Mutating a minibinder against a DUF4276 family protein

A tyrosine stands on one of the target's helices, with an aromatic ring to lean against and a hydroxyl group free to hydrogen-bond. It belongs to a DUF4276 family protein from Cytophagales, and it marks the site addressed by a 66-residue minibinder. Every structure and outcome described here was computed, and none was measured.

Target sequence: MVKLGIICEGESEVIIFKSESFISFLNEIGIELIDVQATDAKNQFYGERINSHRQILIDKGATHILALIDLDKEECITITKQKISPFENQKIVVAVKEFENWYLADTNALSAFLSKPVEEIPLPEEFDEPIDEMIKLNVITFAKSKPILARKMLRSGFSIQNAANHPNCPSAKYFLTKLKQYASANLVE

Starting binder: QKVEEAATPEERARLAELRRQHRLAQFVDDEDDPAAKEAAKKKAEEIAKEFKKLVKKIKKRRKKKQ

In silico complex, binder last:
């Protein structure tokens, strides 16, 4: 079983990745989640700063690392990945603009949250401010607390798998693909 | 930014779509399919060329107005 450590930017991601549903999904594909490290700042991914986050995960028994970083205002995913130093058994996923755009890709979770049908958003990754878009849709009334939103979306049935099924959420699809690559590479051992 | 302010609505939409297509090509950098990776790289180069042409057209038009 692959022993996975995840490095991410903030507590929203921690809440989603440590959810029972996501851990069950990982176990189904042969991945054990060891822990999730939130950097709380984007620059903690770059250069030598990421080393402490990796070491914490490795000391807890992680054998494989997945780093998830937001694109924010940057234009190039490849350049963003190149800012993160190479590491053995590391994969890097870049969420287009912000991780929270993945909520907008899970139409069923949005519908459950609102208790009404929601039309599929054609390009869910293209919002600079996904929280503001969710306010416009009346998914939330004001609050920009990302951890509270994460918990509410989980209660509404949000899953990364649902977001990845959206026809236009390639970063979520790429995230699942990288996890599955870890699972299948381990089977060849 | 200044290029997008000078762009028509149609040009602005095309620029946004080209940025999105360029990102899509970067998600096919999978190490287990060299043919798919090479095709995605070639497509990203074509998209970058079209993007640069459109930006150059908009900049030339802006300079003539100034």
């Amino acid at each position: 079983m692959v022993k996975l450590g995840i490095i991410c930017e903030g507590e929203s991601e921690v809440i989603i990745f440590k959810s029972e549903s996501f851990i069950s999904f990982l176990n189904e594909i042969g991945i054990e989640l060891i822990d999730v490290q939130a950097t709380d700042a984007k620059n903690q991914f770059y250069g030598e700063r990421i080393n402490s986050h990796r070491q914490i995960l490795i000391d807890k028994g992680a054998t494989h690392i997945l780093a998830l970083i937001d694109l924010d205002k940057e234009e190039c995913i490849t350049i963003t990945k190149q800012k993160i130093s190479p590491f053995e058994n590391q994969k890097i996923v870049v969420a287009v603009k912000e991780f929270e755009n993945w909520y907008l890709a899970d139409t069923n979770a949005l519908s459950a949250f609102l208790s009404k049908p929601v039309e599929e958003i054609p390009l869910p990754e293209e919002f600079d401010e996904p929280i503001d878009e969710m306010i416009k849709l009346n998914v939330i009334t004001f609050a920009k607390s990302k951890p509270i939103l994460a918990r509410k979306m989980l209660r509404s049935g949000f899953s990364i798998q649902n977001a990845a099924n959206h026809p236009n959420c390639p970063s979520a699809k790429y995230f699942l693909t990288k996890l599955k690559q870890y699972a299948s590479a381990n089977l060849v051992e | 930014q200044k290029v997008e302010e000078a762009a028509t609505p149609e040009e602005r939409a095309r620029l946004a779509e080209l940025r999105r297509q360029h990102r899509l090509a970067q998600f096919v950098d999978d190490e287990d399919d060299p043919a798919a990776k090479e095709a995605a790289k070639k497509k990203a180069e074509e998209i970058a060329k079209e993007f640069k042409k459109l930006v150059k057209k908009i900049k030339k038009r802006r300079k003539k107005k100034q």

In the starting model, the binder's second helix lay across the site. Its F27 touched that tyrosine, Y174, along with the target's I77, V96, P170 and S171, and the loop after the helix carried acidic residues toward the target's lysines. Below, residues numbered up to 66 are the binder's and higher numbers are the target's. A script chose the mutations, applying each set to the running best.

Round 1 combined Q1K, R19E and R23L, and was predicted to be very harmful. Q1 had no lasting contact, but R19 had formed a salt bridge with the target's E75, while R23 lay against I77 and V96 and paired with E126. The variant could not be placed with confidence. Removing positive charge beside target glutamates is a plausible cause, though the mutations cannot be separated.

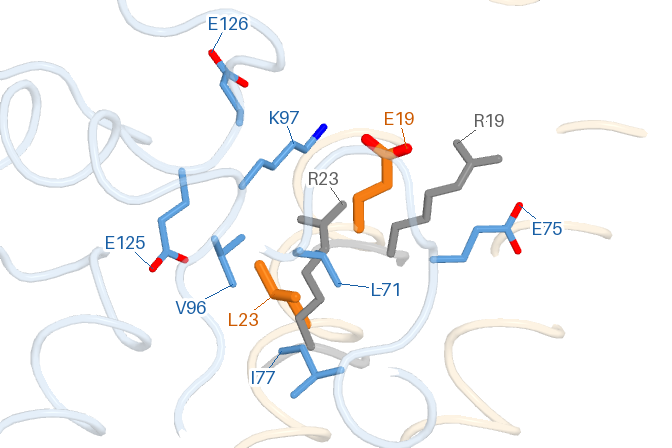
R23L and R19E near the target's E75, I77, V96 and E126, with old side chains in gray, new ones in orange and target residues in blue. Each close-up shows one of several predicted models, with close polar atoms joined by dashes; the text counts only contacts that most of the models share.

Round 2 tried E31D, which was predicted to be harmful. From the binder's loop, glutamate had reached the target's K91 and K178, whereas aspartate kept only K91. The charge was the same, so the shorter reach probably mattered.

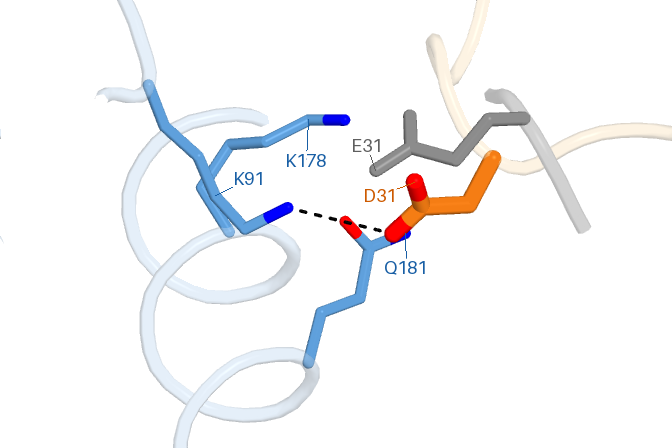
E31D beside the target's K91, K178 and Q181.

R23L, Q26L and D29L came together in round 3, and the prediction was that they did great harm. Besides the contacts of R23, the binder had relied on hydrogen bonds from Q26 to T78 and the backbone of I77 and T78, and from D29 to Y174. Leucine side chains can make none of these bonds, which may be why no reliable pose emerged.

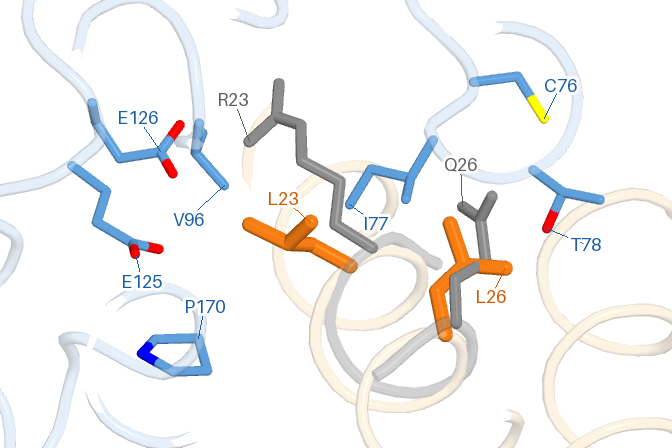
R23L and Q26L overlaid on the earlier pose, with the target's I77, T78, V96 and E126.

In round 4, F27Y was predicted to be harmful. The tyrosine still touched I77, P170, S171 and Y174 but lost V96. Its added hydroxyl may have been a poor fit for this largely nonpolar patch.

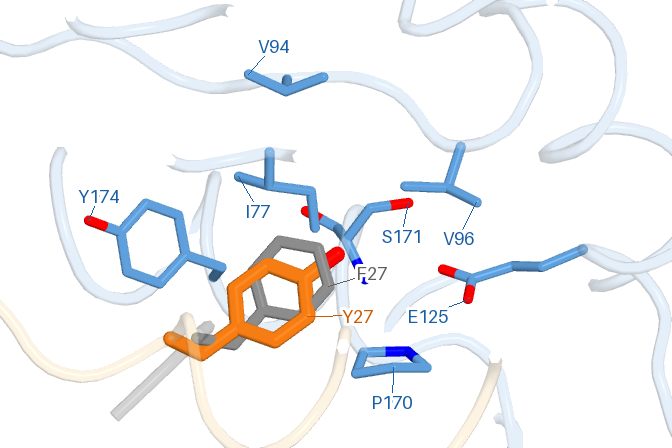
F27Y among the target's I77, V96, P170, S171 and Y174.

Round 5 paired R23W with D32Y, a combination predicted to be harmful. Tryptophan offered a greasy surface but no charge to answer E126, and the loop residue D32 had only grazed Q181. With the variant's placement uncertain, neither mutation could be singled out.

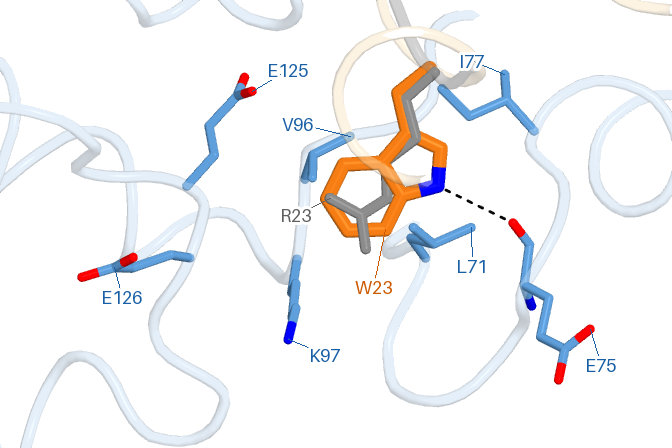
R23W near the target's I77, V96 and E126.

For round 6, R19G, D30N and E31K were predicted to be severely harmful. R19 had paired with E75 and E31 with K91 and K178, while D30 had no stable partner. No trustworthy pose was found, perhaps because glycine can destabilize a helix and the new lysine would face other lysines.

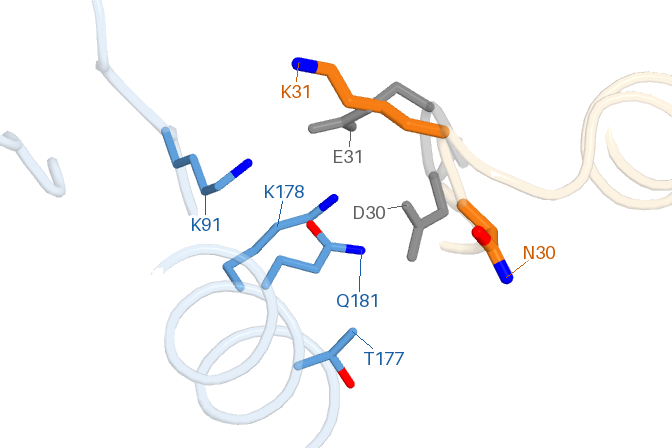
E31K and D30N overlaid on the earlier pose, with the target's K91, K178 and Q181.

Round 7 brought R20A, D29S and E31K, also predicted to be very harmful. Alanine removed most of the side chain that had rested on L123 and E126, and the loop lost negative charge, including the aspartate bonded to Y174. The model again could not settle on a binding position, and any of these changes might have contributed.

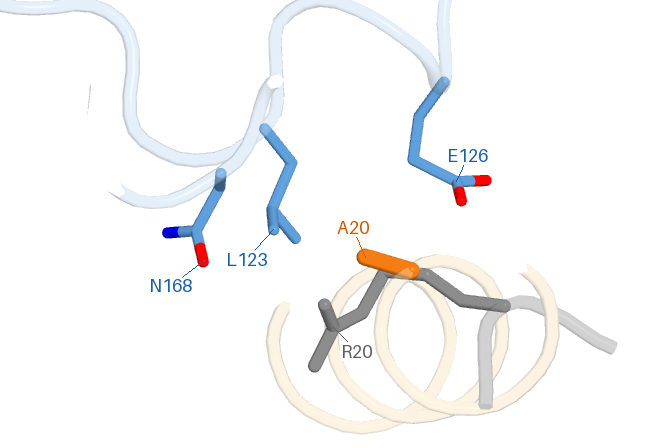
R20A beside the target's L123, E126 and N168.

A48Y and V55R, in round 8, were predicted to be helpful, and both entered the running best. They sat in the binder's third helix and had no consistent target contact before or after. Elsewhere, D29 gained backbone hydrogen bonds with K178 and Q181, and E31 traded K91 for K81. The effect was presumably indirect, and the contacts did not show which mutation caused it.

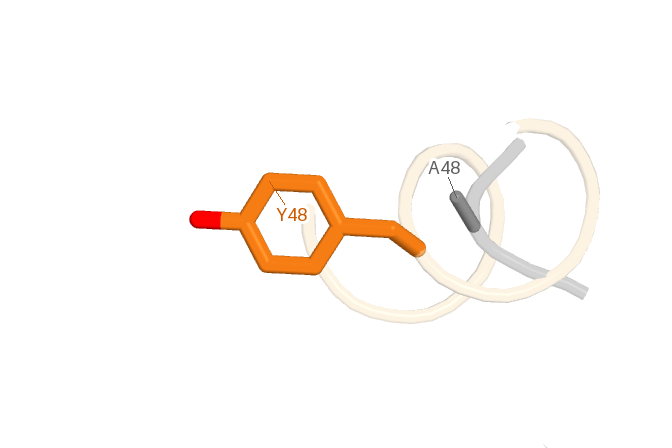
A48Y, with no target residue close enough to draw.

Round 9 introduced D30E and A36I, with a strongly harmful predicted result. Neither the loop position nor the third-helix position engaged the target in either design. However, the newly gained D29 backbone bonds and the bridge from E31 to K81 disappeared, suggesting that the loop had shifted.

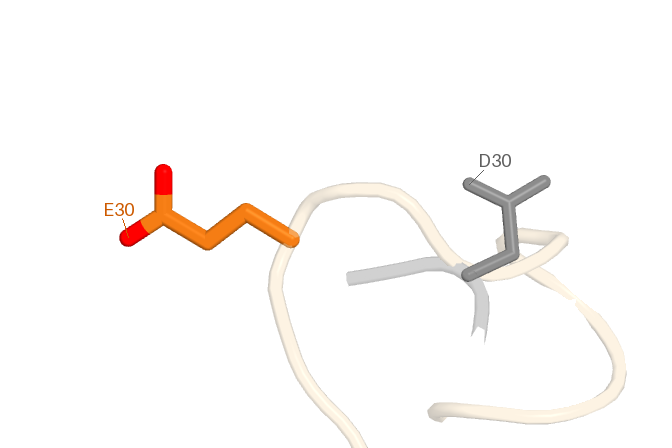
D30E, with the old binder overlaid on the new pose and no target residue close enough to draw.

Round 10 took D30E alone, and it was predicted to be harmful. The longer side chain now bonded to Y174 and paired with K178, and D29 also bridged to K178, but the same loop contacts vanished as in round 9. The new contacts apparently did not repay that loss. The milder decline implied that A36I had added to the earlier damage.

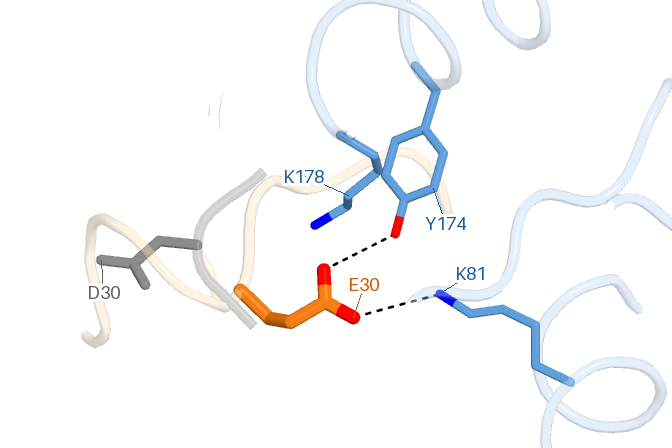
D30E near the target's K81, Y174 and K178.

H22F, in round 11, was predicted to be helpful and was carried forward. Both residues rested on the target's C76 from the binder's second helix, and the less polar phenylalanine may have suited the cysteine better. The gain came even though R23 now lay near the like-charged K97.

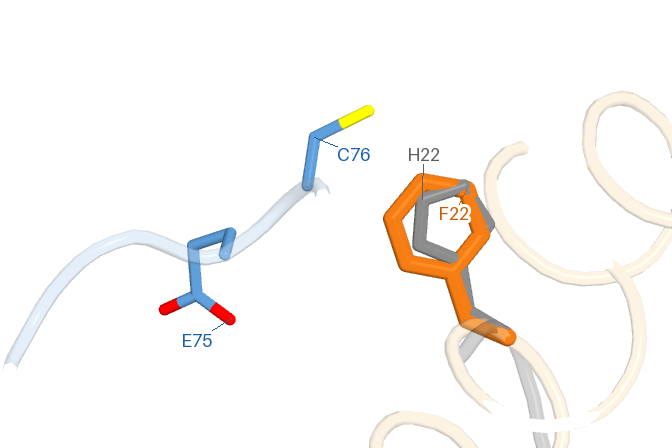
H22F beside the target's E75 and C76.

Round 12 combined F27L with D30E and was predicted to be harmful. Leucine kept the ring's partners in the running best, I77, P170, S171 and Y174, and E30 paired with K178. Meanwhile D29 lost its backbone bond with Q181, and E31 let go of K81 and Y174. This resembled the loop disturbance seen with D30E alone, so leucine was not necessarily at fault.

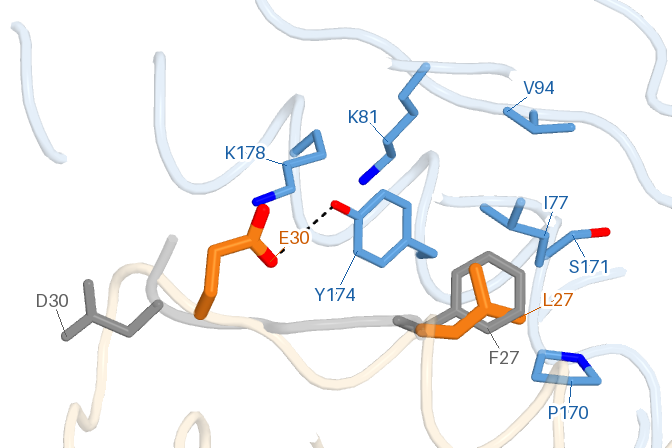
F27L and D30E with the target's I77, P170, Y174 and K178.

Round 13 tried Q26E, F27L and D30E together. They were predicted to be helpful, and all joined the running best. E26 kept the glutamine's contact with I77 and its hydrogen bonds to T78 and the backbone of I77 and T78, and it also touched C76. A carboxylate is a good acceptor for backbone NH groups and a threonine hydroxyl, which may explain the fit. L27 held I77, P170 and Y174 but not S171, and E30 had no lasting contact.

Nearby, D29 swapped its backbone bond with K178 for a salt bridge, and both leaned on and bonded to Y174. R19 released E75, and R23 no longer crowded K97. Only Q26E distinguished this variant from round 12, so it made the difference, at least alongside L27 and E30.

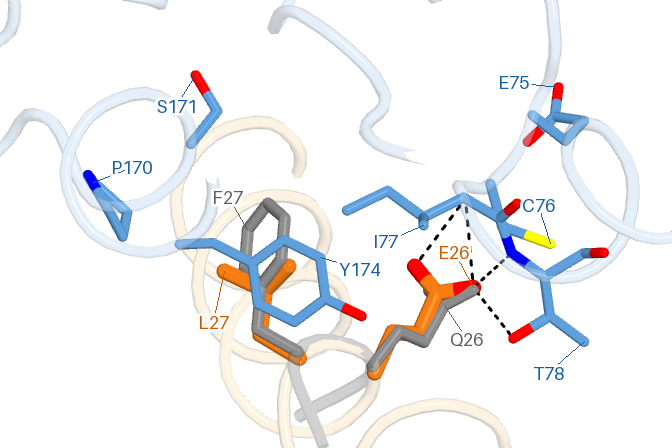
F27L and Q26E with the target's C76, I77, T78, P170 and Y174.

In round 14, E31S was predicted to be harmful. By then E31 had no steady partner, and serine found none. Yet D29 stopped leaning on Y174, and D32 lost the salt bridge to K178 and hydrogen bond to Q181 that it made in the running best. The glutamate may have helped to position its neighbors.

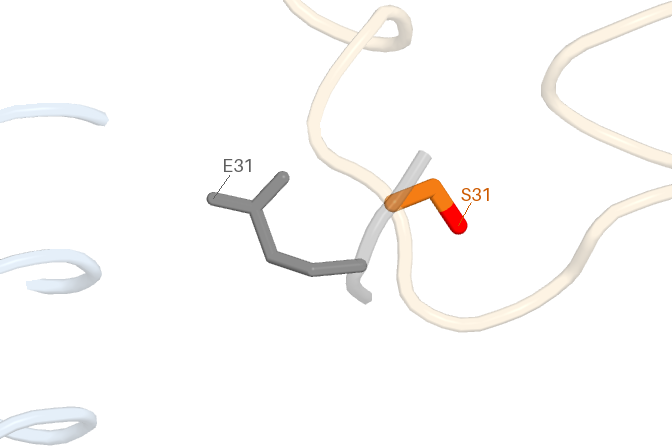
E31S, with the old binder overlaid on the new pose and no target residue close enough to draw.

Round 15 made the mutation R20N, predicted to be highly harmful. Asparagine kept L123 and bonded to N168 but gave up E126, which A16 and R19 contacted instead. Farther along, F22 and E26 came off C76, and D29 no longer rested on Y174. The long arginine seems to have helped seat the whole helix.

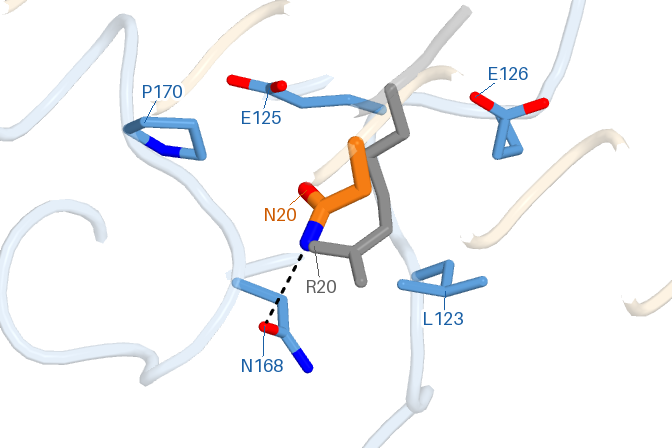
R20N near the target's L123, E126 and N168.

E4D in the first helix, with K37V and K52M in the third, made up round 16 and was predicted to be harmful. None of these positions held a target contact before or after. E31 picked up K91, K178 and Q181, while D32 lost K178 and Q181. That exchange did not clearly explain the decline.

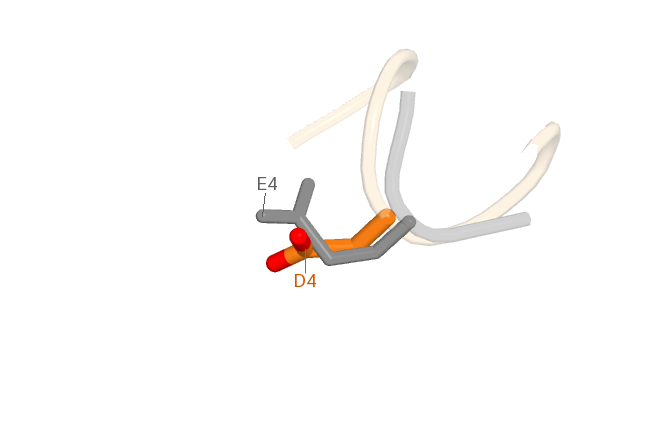
E4D, with no target residue close enough to draw.

Round 17 tested R23G, and the predicted harm was large. Glycine had nothing to lay against I77 and V96 or pair with E126, and it may also have loosened the helix. The variant had no dependable pose.

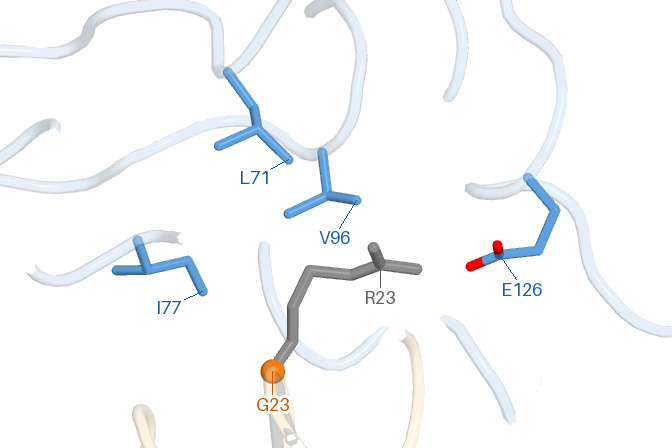
R23G overlaid on the earlier pose, with the target's L71, I77, V96 and E126.

The best design overall was that of round 13, carrying H22F, Q26E, F27L, D30E, A48Y and V55R. It was predicted to be far better than the start, with a confidently modelled interface.

Final binder: QKVEEAATPEERARLAELRRQFRLAELVDEEDDPAAKEAAKKKAEEIYKEFKKLRKKIKKRRKKKQ

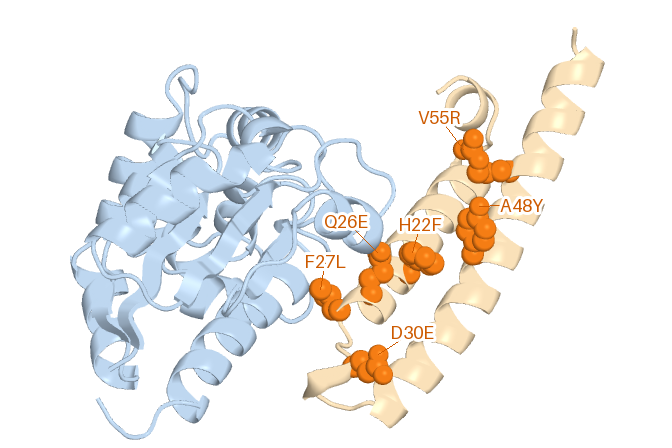
The final complex, with the target in pale blue, the binder in pale orange and side chains that differ from the start as orange spheres.

For this target, the predictions favored a helix with arginine at binder positions 20 and 23, the first resting on L123 and E126, the second covering I77 and V96 while pairing with E126. They favored phenylalanine at 22 against C76, and glutamate at 26 to bond with T78 and the backbone beside it. Position 27 suited a nonpolar side chain, leucine or phenylalanine, against I77, P170 and Y174, with L24 also touching P170. Beyond the helix they favored an acidic loop, with D29 on Y174 and K178, D32 on K178 and Q181, and glutamate kept at 31.

The predictions argued against replacing either arginine, adding a hydroxyl to the ring at 27, shortening 31 or making the loop more positive. They also favored judging a mutation by the whole interface, since a new contact in one place often came with losses in another.